Q: The target is a TIGR02266 family protein from Cystobacterineae, with this sequence: MDGNRRHKRIPSRLRCWCEGDNVTFYARVGDLSEGGLFLRTSTPLARGSRTLVRLHGEDRHELRAEATVIWARSEESSAAQGGEQAGPPGMGLQFAELAPPALEHLRRILAQEQRGTGALD

The binder is an antibody Fv, starting as: VH: EVQLVQSGAEVKKPGASVKVSCKASGYTFTDYYIHWVRQAPGQGLEWIGYINPGKGTTTYRRKFQGRVTMTADTSTSTVYMELSSLRSEDTAVYYCARPIDDYPYFPNFEYWGQGTLVTVSS VL: DVQVTQSPSSLSASVGDRVTITCRSSQSLQDVDGDNLLSWYLHKPGKAPQLLIYEASTRASGVPDRFSGSGSGTDFTLTISSLQPEDFATYYCQQVMYEPFTFGQGTKVEIK

Backbone model:
Amino acid sequence: MDGNRRHKRIPSRLRCWCEGDNVTFYARVGDLSEGGLFLRTSTPLARGSRTLVRLHGEDRHELRAEATVIWARSEESSAAQGGEQAGPPGMGLQFAELAPPALEHLRRILAQEQRGTGALD
Amino acid sequence: EVQLVQSGAEVKKPGASVKVSCKASGYTFTDYYIHWVRQAPGQGLEWIGYINPGKGTTTYRRKFQGRVTMTADTSTSTVYMELSSLRSEDTAVYYCARPIDDYPYFPNFEYWGQGTLVTVSS
Amino acid sequence: DVQVTQSPSSLSASVGDRVTITCRSSQSLQDVDGDNLLSWYLHKPGKAPQLLIYEASTRASGVPDRFSGSGSGTDFTLTISSLQPEDFATYYCQQVMYEPFTFGQGTKVEIK
């Protein structure tokens, strides 16, 4: 059990953009929850960075969510990850408090991703 | 069939504004972003930004911040790009563009408007 | 901004020739899944651009097999295996990993 997480993480491969102070870049979601997400990237932002994440579910509407980088894993450090096995490079993000419409949108995306594991296209 | 049809050519003086329209048809208008790209004479293609027509949210390339405004009218399935404080270097063909079917928010532009020539001259 | 630079700026070739155009990015365009976020376009005077290739090697709908894309990371190639009369145009690469989404300066292909 992960004692630092309050929400179930759902595996995901959604495409997204991450806006930092000086750069906006494409990344892939690794997992997603009501409280945050893991973004897979070879060039993670520094811990403590504030960012805006732009996500899309099947409904084709963009969710824009403010988040903070709570951990980062470079390619160099990915093999040294605590726990059971090395994870891919990337960063863990914690969402800021979402307004009710945005939280409802996030919940629809989570439901889609839960159903979409192994789904036909 | 997906189509993007743009308004006609414009001639403007420096300091004026221009508003180019892009009417979409053949798909669900609010399902896809619309991007704007321009090409100045003798130059390559330059990305300007995009609008999400369903929510009205926009993203603009930094060099255009403060001068460009994109809007959408869902009742007519039309997006607009307005560029203000025009300069001679804004002379270009302006295109609207839509992503490929499978990735409506990804800037792989399968469908393009025919282009709108904007000429800025004194 | 991420720069993409094409080579050559122009070339002349005969119908049936193999044509190769390169695109080099100032930053890697490869994501952690190995997908390369680079597109190729064809642009003829008086017409809108046409998408040929996306994700470095995937042909867009309706694009003939003679067009192929390859490469990864920072170095990409568009190949036309047997040039046809309708292929004279200017070709652009575009990176789509970093905003602003930048295009190469173009490669003009002229048929002898």

What is the site like?

A: It spans strands and loops, mixing aromatics such as Trp17 and Tyr26 with many arginines. Target residues carry no prefix, H: and L: mark the binder's heavy and light chains, and numbering is sequential along each chain. All structures and outcomes here are computed predictions, not laboratory measurements.

Q: Would the first replacement, H:Y105D, disrupt binding?

A: No, it enhances predicted binding and becomes the incumbent, the design to beat. In CDR-H3, H:Tyr105 rests against His56. Aspartate keeps that contact and adds a salt bridge to Arg15 and a hydrogen bond to Trp17, which plausibly outweigh the light chain's lost bridges to Arg28.

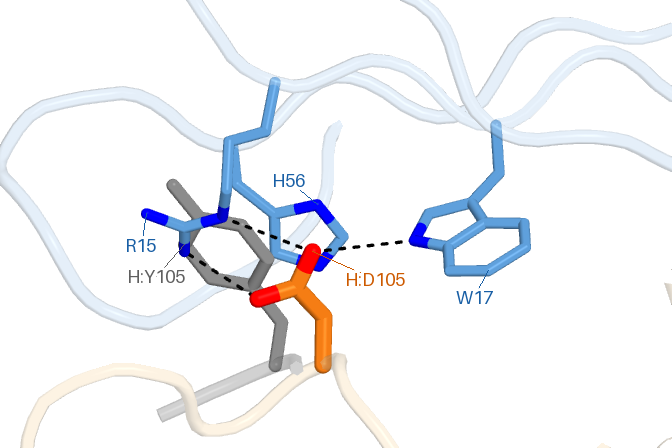
H:Y105D, with the old side chain gray, the new one orange, and target residues Arg15, Trp17 and His56 blue. Here and below, any dashes link polar atoms that lie close in one sampled model; the text goes by what most predictions agree on, which may be fewer bonds.

Q: Would H:G54Y be preferred over the incumbent?

A: Yes, it is predicted to bind better, and it is kept. H:Gly54 in CDR-H2 has no consistent partner, whereas tyrosine reaches His61, probably adding useful buried surface.

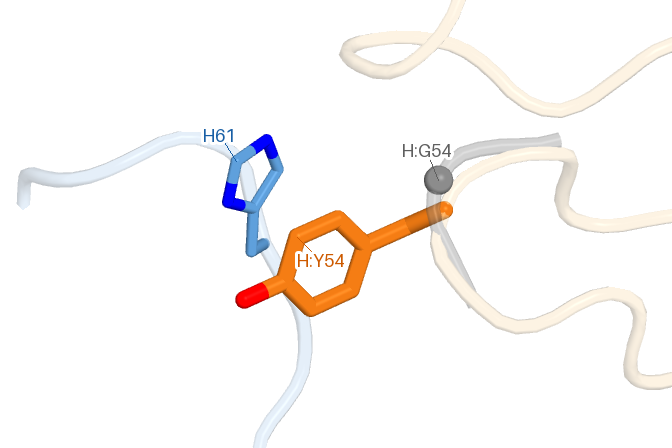
H:G54Y beside His61.

Q: With L:M97V, does the binder become less sticky?

A: Yes, far less sticky in the prediction, so methionine stays. Both CDR-L3 residues form a backbone hydrogen bond with Tyr26. Elsewhere, H:Asp105 loses its Arg15 bridge while L:Asp31 gains contacts. Valine's branching near the backbone may fit poorly, but the contacts do not explain so large a drop.

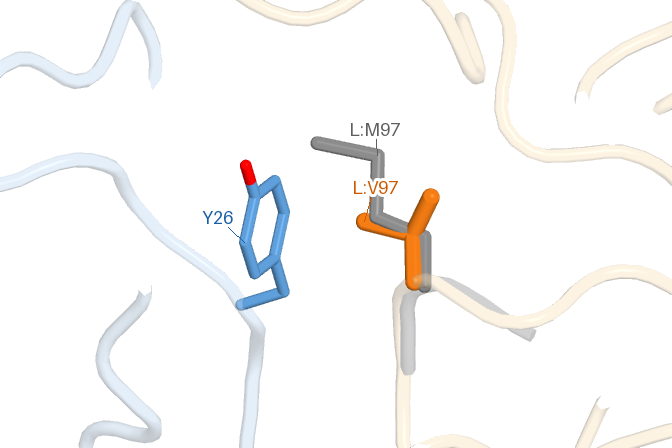
L:M97V beside Tyr26.

Q: Does H:D105Y improve affinity?

A: No, predicted affinity drops sharply, and aspartate stays. Restoring tyrosine retains the His56 contact but gives up the bonds to Arg15 and Trp17. Light-chain bridges to Arg28 form without apparently compensating, mirroring the first round.

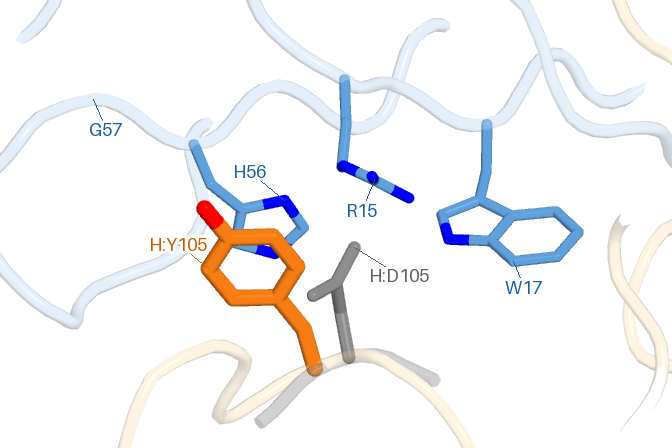
H:D105Y among Arg15, Trp17, His56 and Gly57.

Q: Do H:D105P and H:F106L together weaken the interaction?

A: Yes, the modelled interaction weakens, and the pair is dropped. Proline only grazes Arg15 and Trp17, lacking aspartate's ability to bond with them. H:Phe106 lies against Arg15, Trp17 and Tyr26, while leucine retains just Tyr26. This round cannot apportion the blame.

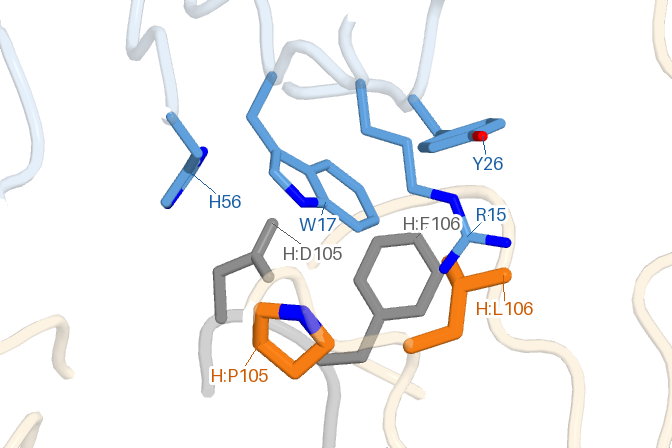
H:D105P and H:F106L with Arg15, Trp17, Tyr26 and His56.

Q: Would H:F106L with L:L37F disrupt binding?

A: No, predicted binding improves, and both join the incumbent. H:Leu106 keeps Trp17 and Tyr26 but releases Arg15. In CDR-L1, L:Phe37 covers Arg15 as well as the Tyr26 that leucine already touches. Arg15 also trades its bridge with H:Asp105 for one with L:Asp31. Moving an aromatic ring between chains may suit this patch, though neither replacement is isolated.

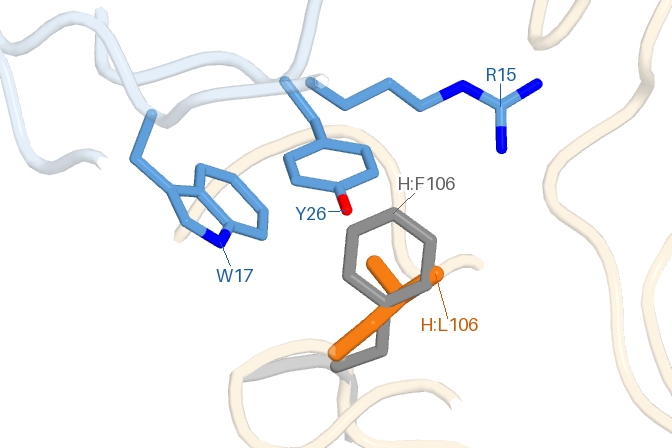
H:F106L with Arg15, Trp17 and Tyr26.

Q: Would a variant with H:T57Y and H:P99I be preferred?

A: Yes, it is expected to bind better, and both carry forward. In CDR-H2, tyrosine lies against Glu62 and Arg64, which threonine only brushes. In CDR-H3, isoleucine just reaches Arg60, where proline has no lasting contact. Other heavy-chain hydrogen bonds appear to His56, Arg60 and Arg64. Either replacement could be responsible.

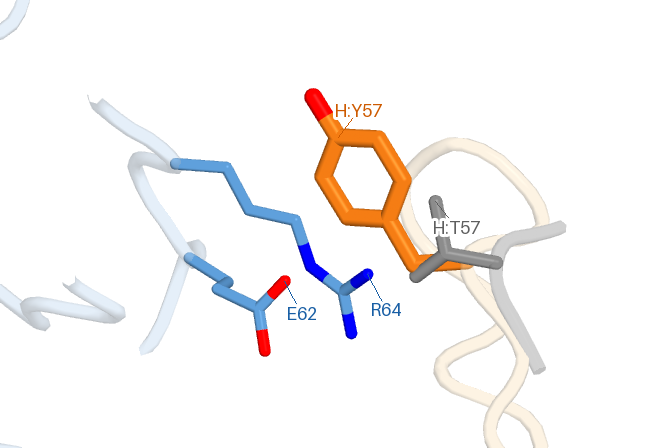
H:T57Y beside Glu62 and Arg64.

Q: Does L:F101L make the binder less sticky?

A: No, it is modelled as about equally sticky, so the incumbent stands. L:Phe101 in CDR-L3 leans on Trp17, and leucine scarcely reaches it, suggesting that this ring contact is dispensable.

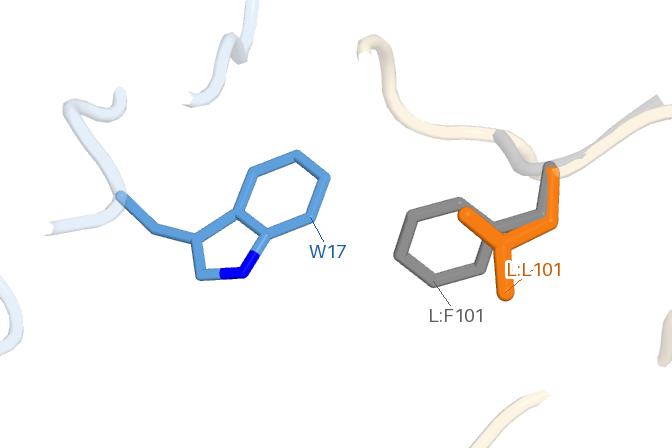
L:F101L beside Trp17.

Q: Does reverting with H:Y57T improve affinity?

A: No, computed affinity is steady, and tyrosine stays. Packing against Glu62 and Arg64 fades, and H:Tyr50 loses its Arg64 bond, at no evident cost. That points to H:P99I as the likelier source of their joint gain, although its faint contact does not explain why.

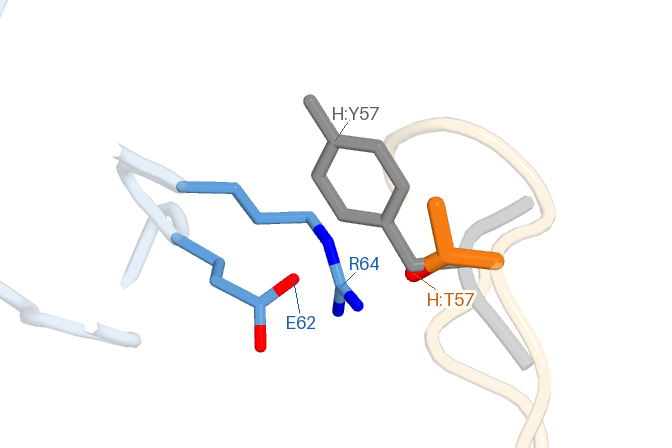
H:Y57T beside Glu62 and Arg64.

Q: Do H:Y57F and H:Y103W weaken the interaction?

A: Yes, the predicted interaction weakens, so neither is kept. H:Phe57 still lies against Glu62 and Arg64. In CDR-H3, H:Trp103 keeps Tyr26 and adds Arg15, but loses the backbone hydrogen bond H:Tyr103 makes to Arg60. Since H:57 tolerates threonine, the bulkier tryptophan is the stronger suspect, though it is not tried alone.

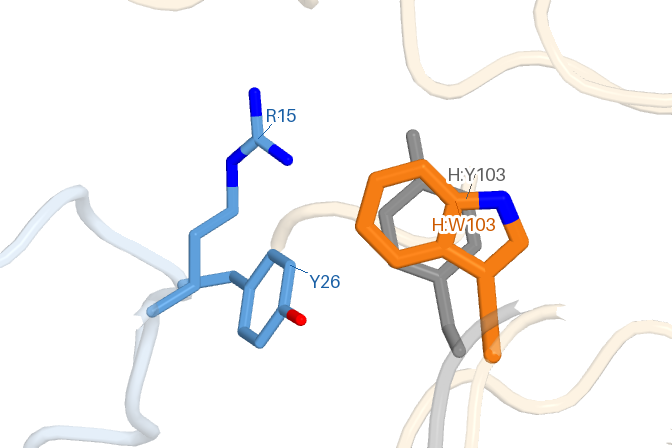
H:Y103W with Arg15 and Tyr26.

Q: Would H:Y50R disrupt binding?

A: No, modelled binding looks undisturbed, and the incumbent remains. H:Tyr50 in CDR-H2 hydrogen-bonds to Arg54 and Arg64, whereas arginine loses those bonds and puts a positive charge near Arg54. That looks unfavorable, and the contacts do not explain the tolerance.

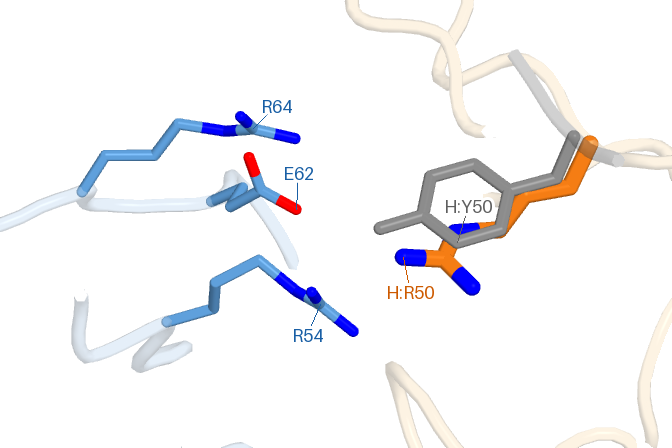
H:Y50R with Arg54, Glu62 and Arg64.

Q: Would L:M97L be preferred over the incumbent?

A: No, neither is predicted to bind better, so methionine stays. Leucine preserves the backbone bond to Tyr26 and also nestles against that residue. Unlike valine, both are longer and unbranched at the beta carbon, which may be what this position needs.

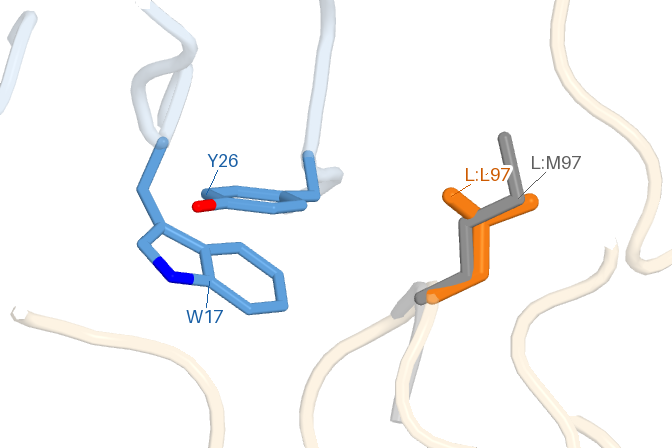
L:M97L with Trp17 and Tyr26.

Q: With H:I99L, does the binder become less sticky?

A: No, predicted stickiness is about equal, and isoleucine stays. Both merely skim Arg60. Perhaps relief from proline's backbone constraint matters more than the exact side-chain shape.

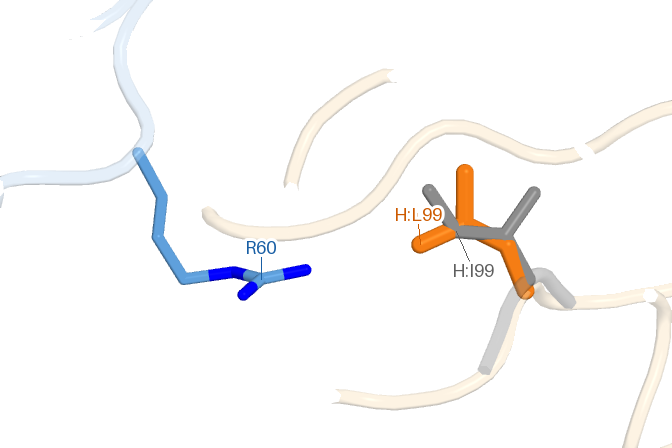
H:I99L beside Arg60.

Q: Do H:T59Q and H:D105W improve affinity?

A: No, predicted affinity drops, and both are discarded. In CDR-H2, H:59 exchanges glancing contacts with Arg54 and Arg64 for similarly faint ones with Glu19 and Thr24. H:Trp105 keeps the backbone bond to Trp17 and sits against Arg15 and His56, but loses aspartate's hydrogen bonds to Tyr26 and His56. That loss is the likelier cause, consistent with earlier rounds, though the pairing leaves doubt.

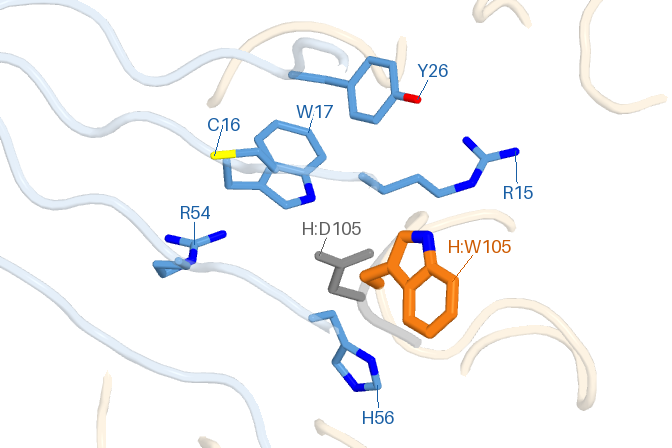
H:D105W among Arg15, Trp17, Tyr26 and His56.

Q: Does L:Y98F weaken the interaction?

A: No, the computed interaction is essentially unaffected, and tyrosine stays. Either ring in CDR-L3 covers Val23 and Phe25, so the hydroxyl seems unnecessary.

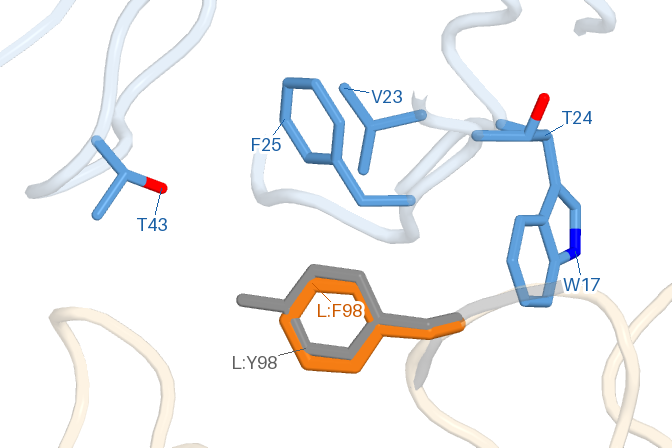
L:Y98F with Val23, Phe25 and nearby target residues.

Q: Which design comes out best overall?

A: The incumbent from round seven, predicted to bind far better than the start. It carries H:G54Y, H:T57Y, H:P99I, H:Y105D, H:F106L and L:L37F: VH: EVQLVQSGAEVKKPGASVKVSCKASGYTFTDYYIHWVRQAPGQGLEWIGYINPYKGYTTYRRKFQGRVTMTADTSTSTVYMELSSLRSEDTAVYYCARIIDDYPDLPNFEYWGQGTLVTVSS VL: DVQVTQSPSSLSASVGDRVTITCRSSQSLQDVDGDNFLSWYLHKPGKAPQLLIYEASTRASGVPDRFSGSGSGTDFTLTISSLQPEDFATYYCQQVMYEPFTFGQGTKVEIK

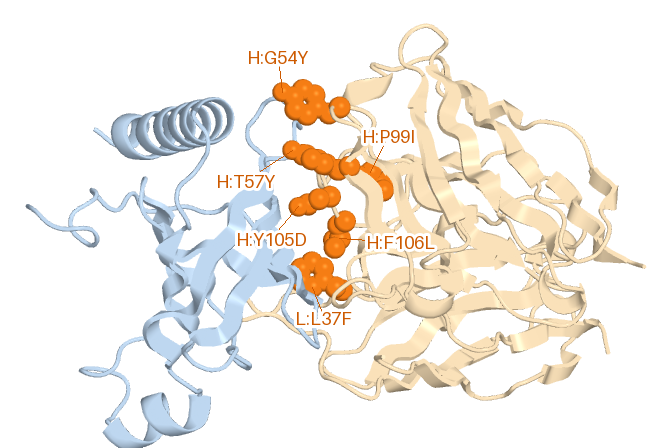
The final complex, with the target pale blue, the binder pale orange, and side chains that differ from the start as orange spheres.

Q: What does this target want from a binder?

A: The predictions favor a small, acidic hydrogen-bonding residue, aspartate, at H:105 among Trp17, Tyr26 and His56. They also favor tyrosine at H:54 against His61, H:Leu106 paired with L:Phe37 around Tyr26 and Arg15, and probably isoleucine or leucine at H:99. CDR-L1 aspartates meet Arg15, Arg28 and Arg40, while the CDR-L3 backbone bonds to Thr24 and Tyr26, with methionine or leucine favored at L:97.

H:50, H:57, L:98 and L:101 tolerate the single replacements tried on the best design. The predictions disfavor valine at L:97 and tyrosine at H:105 most clearly and, on paired evidence only, proline or tryptophan at H:105 and tryptophan at H:103.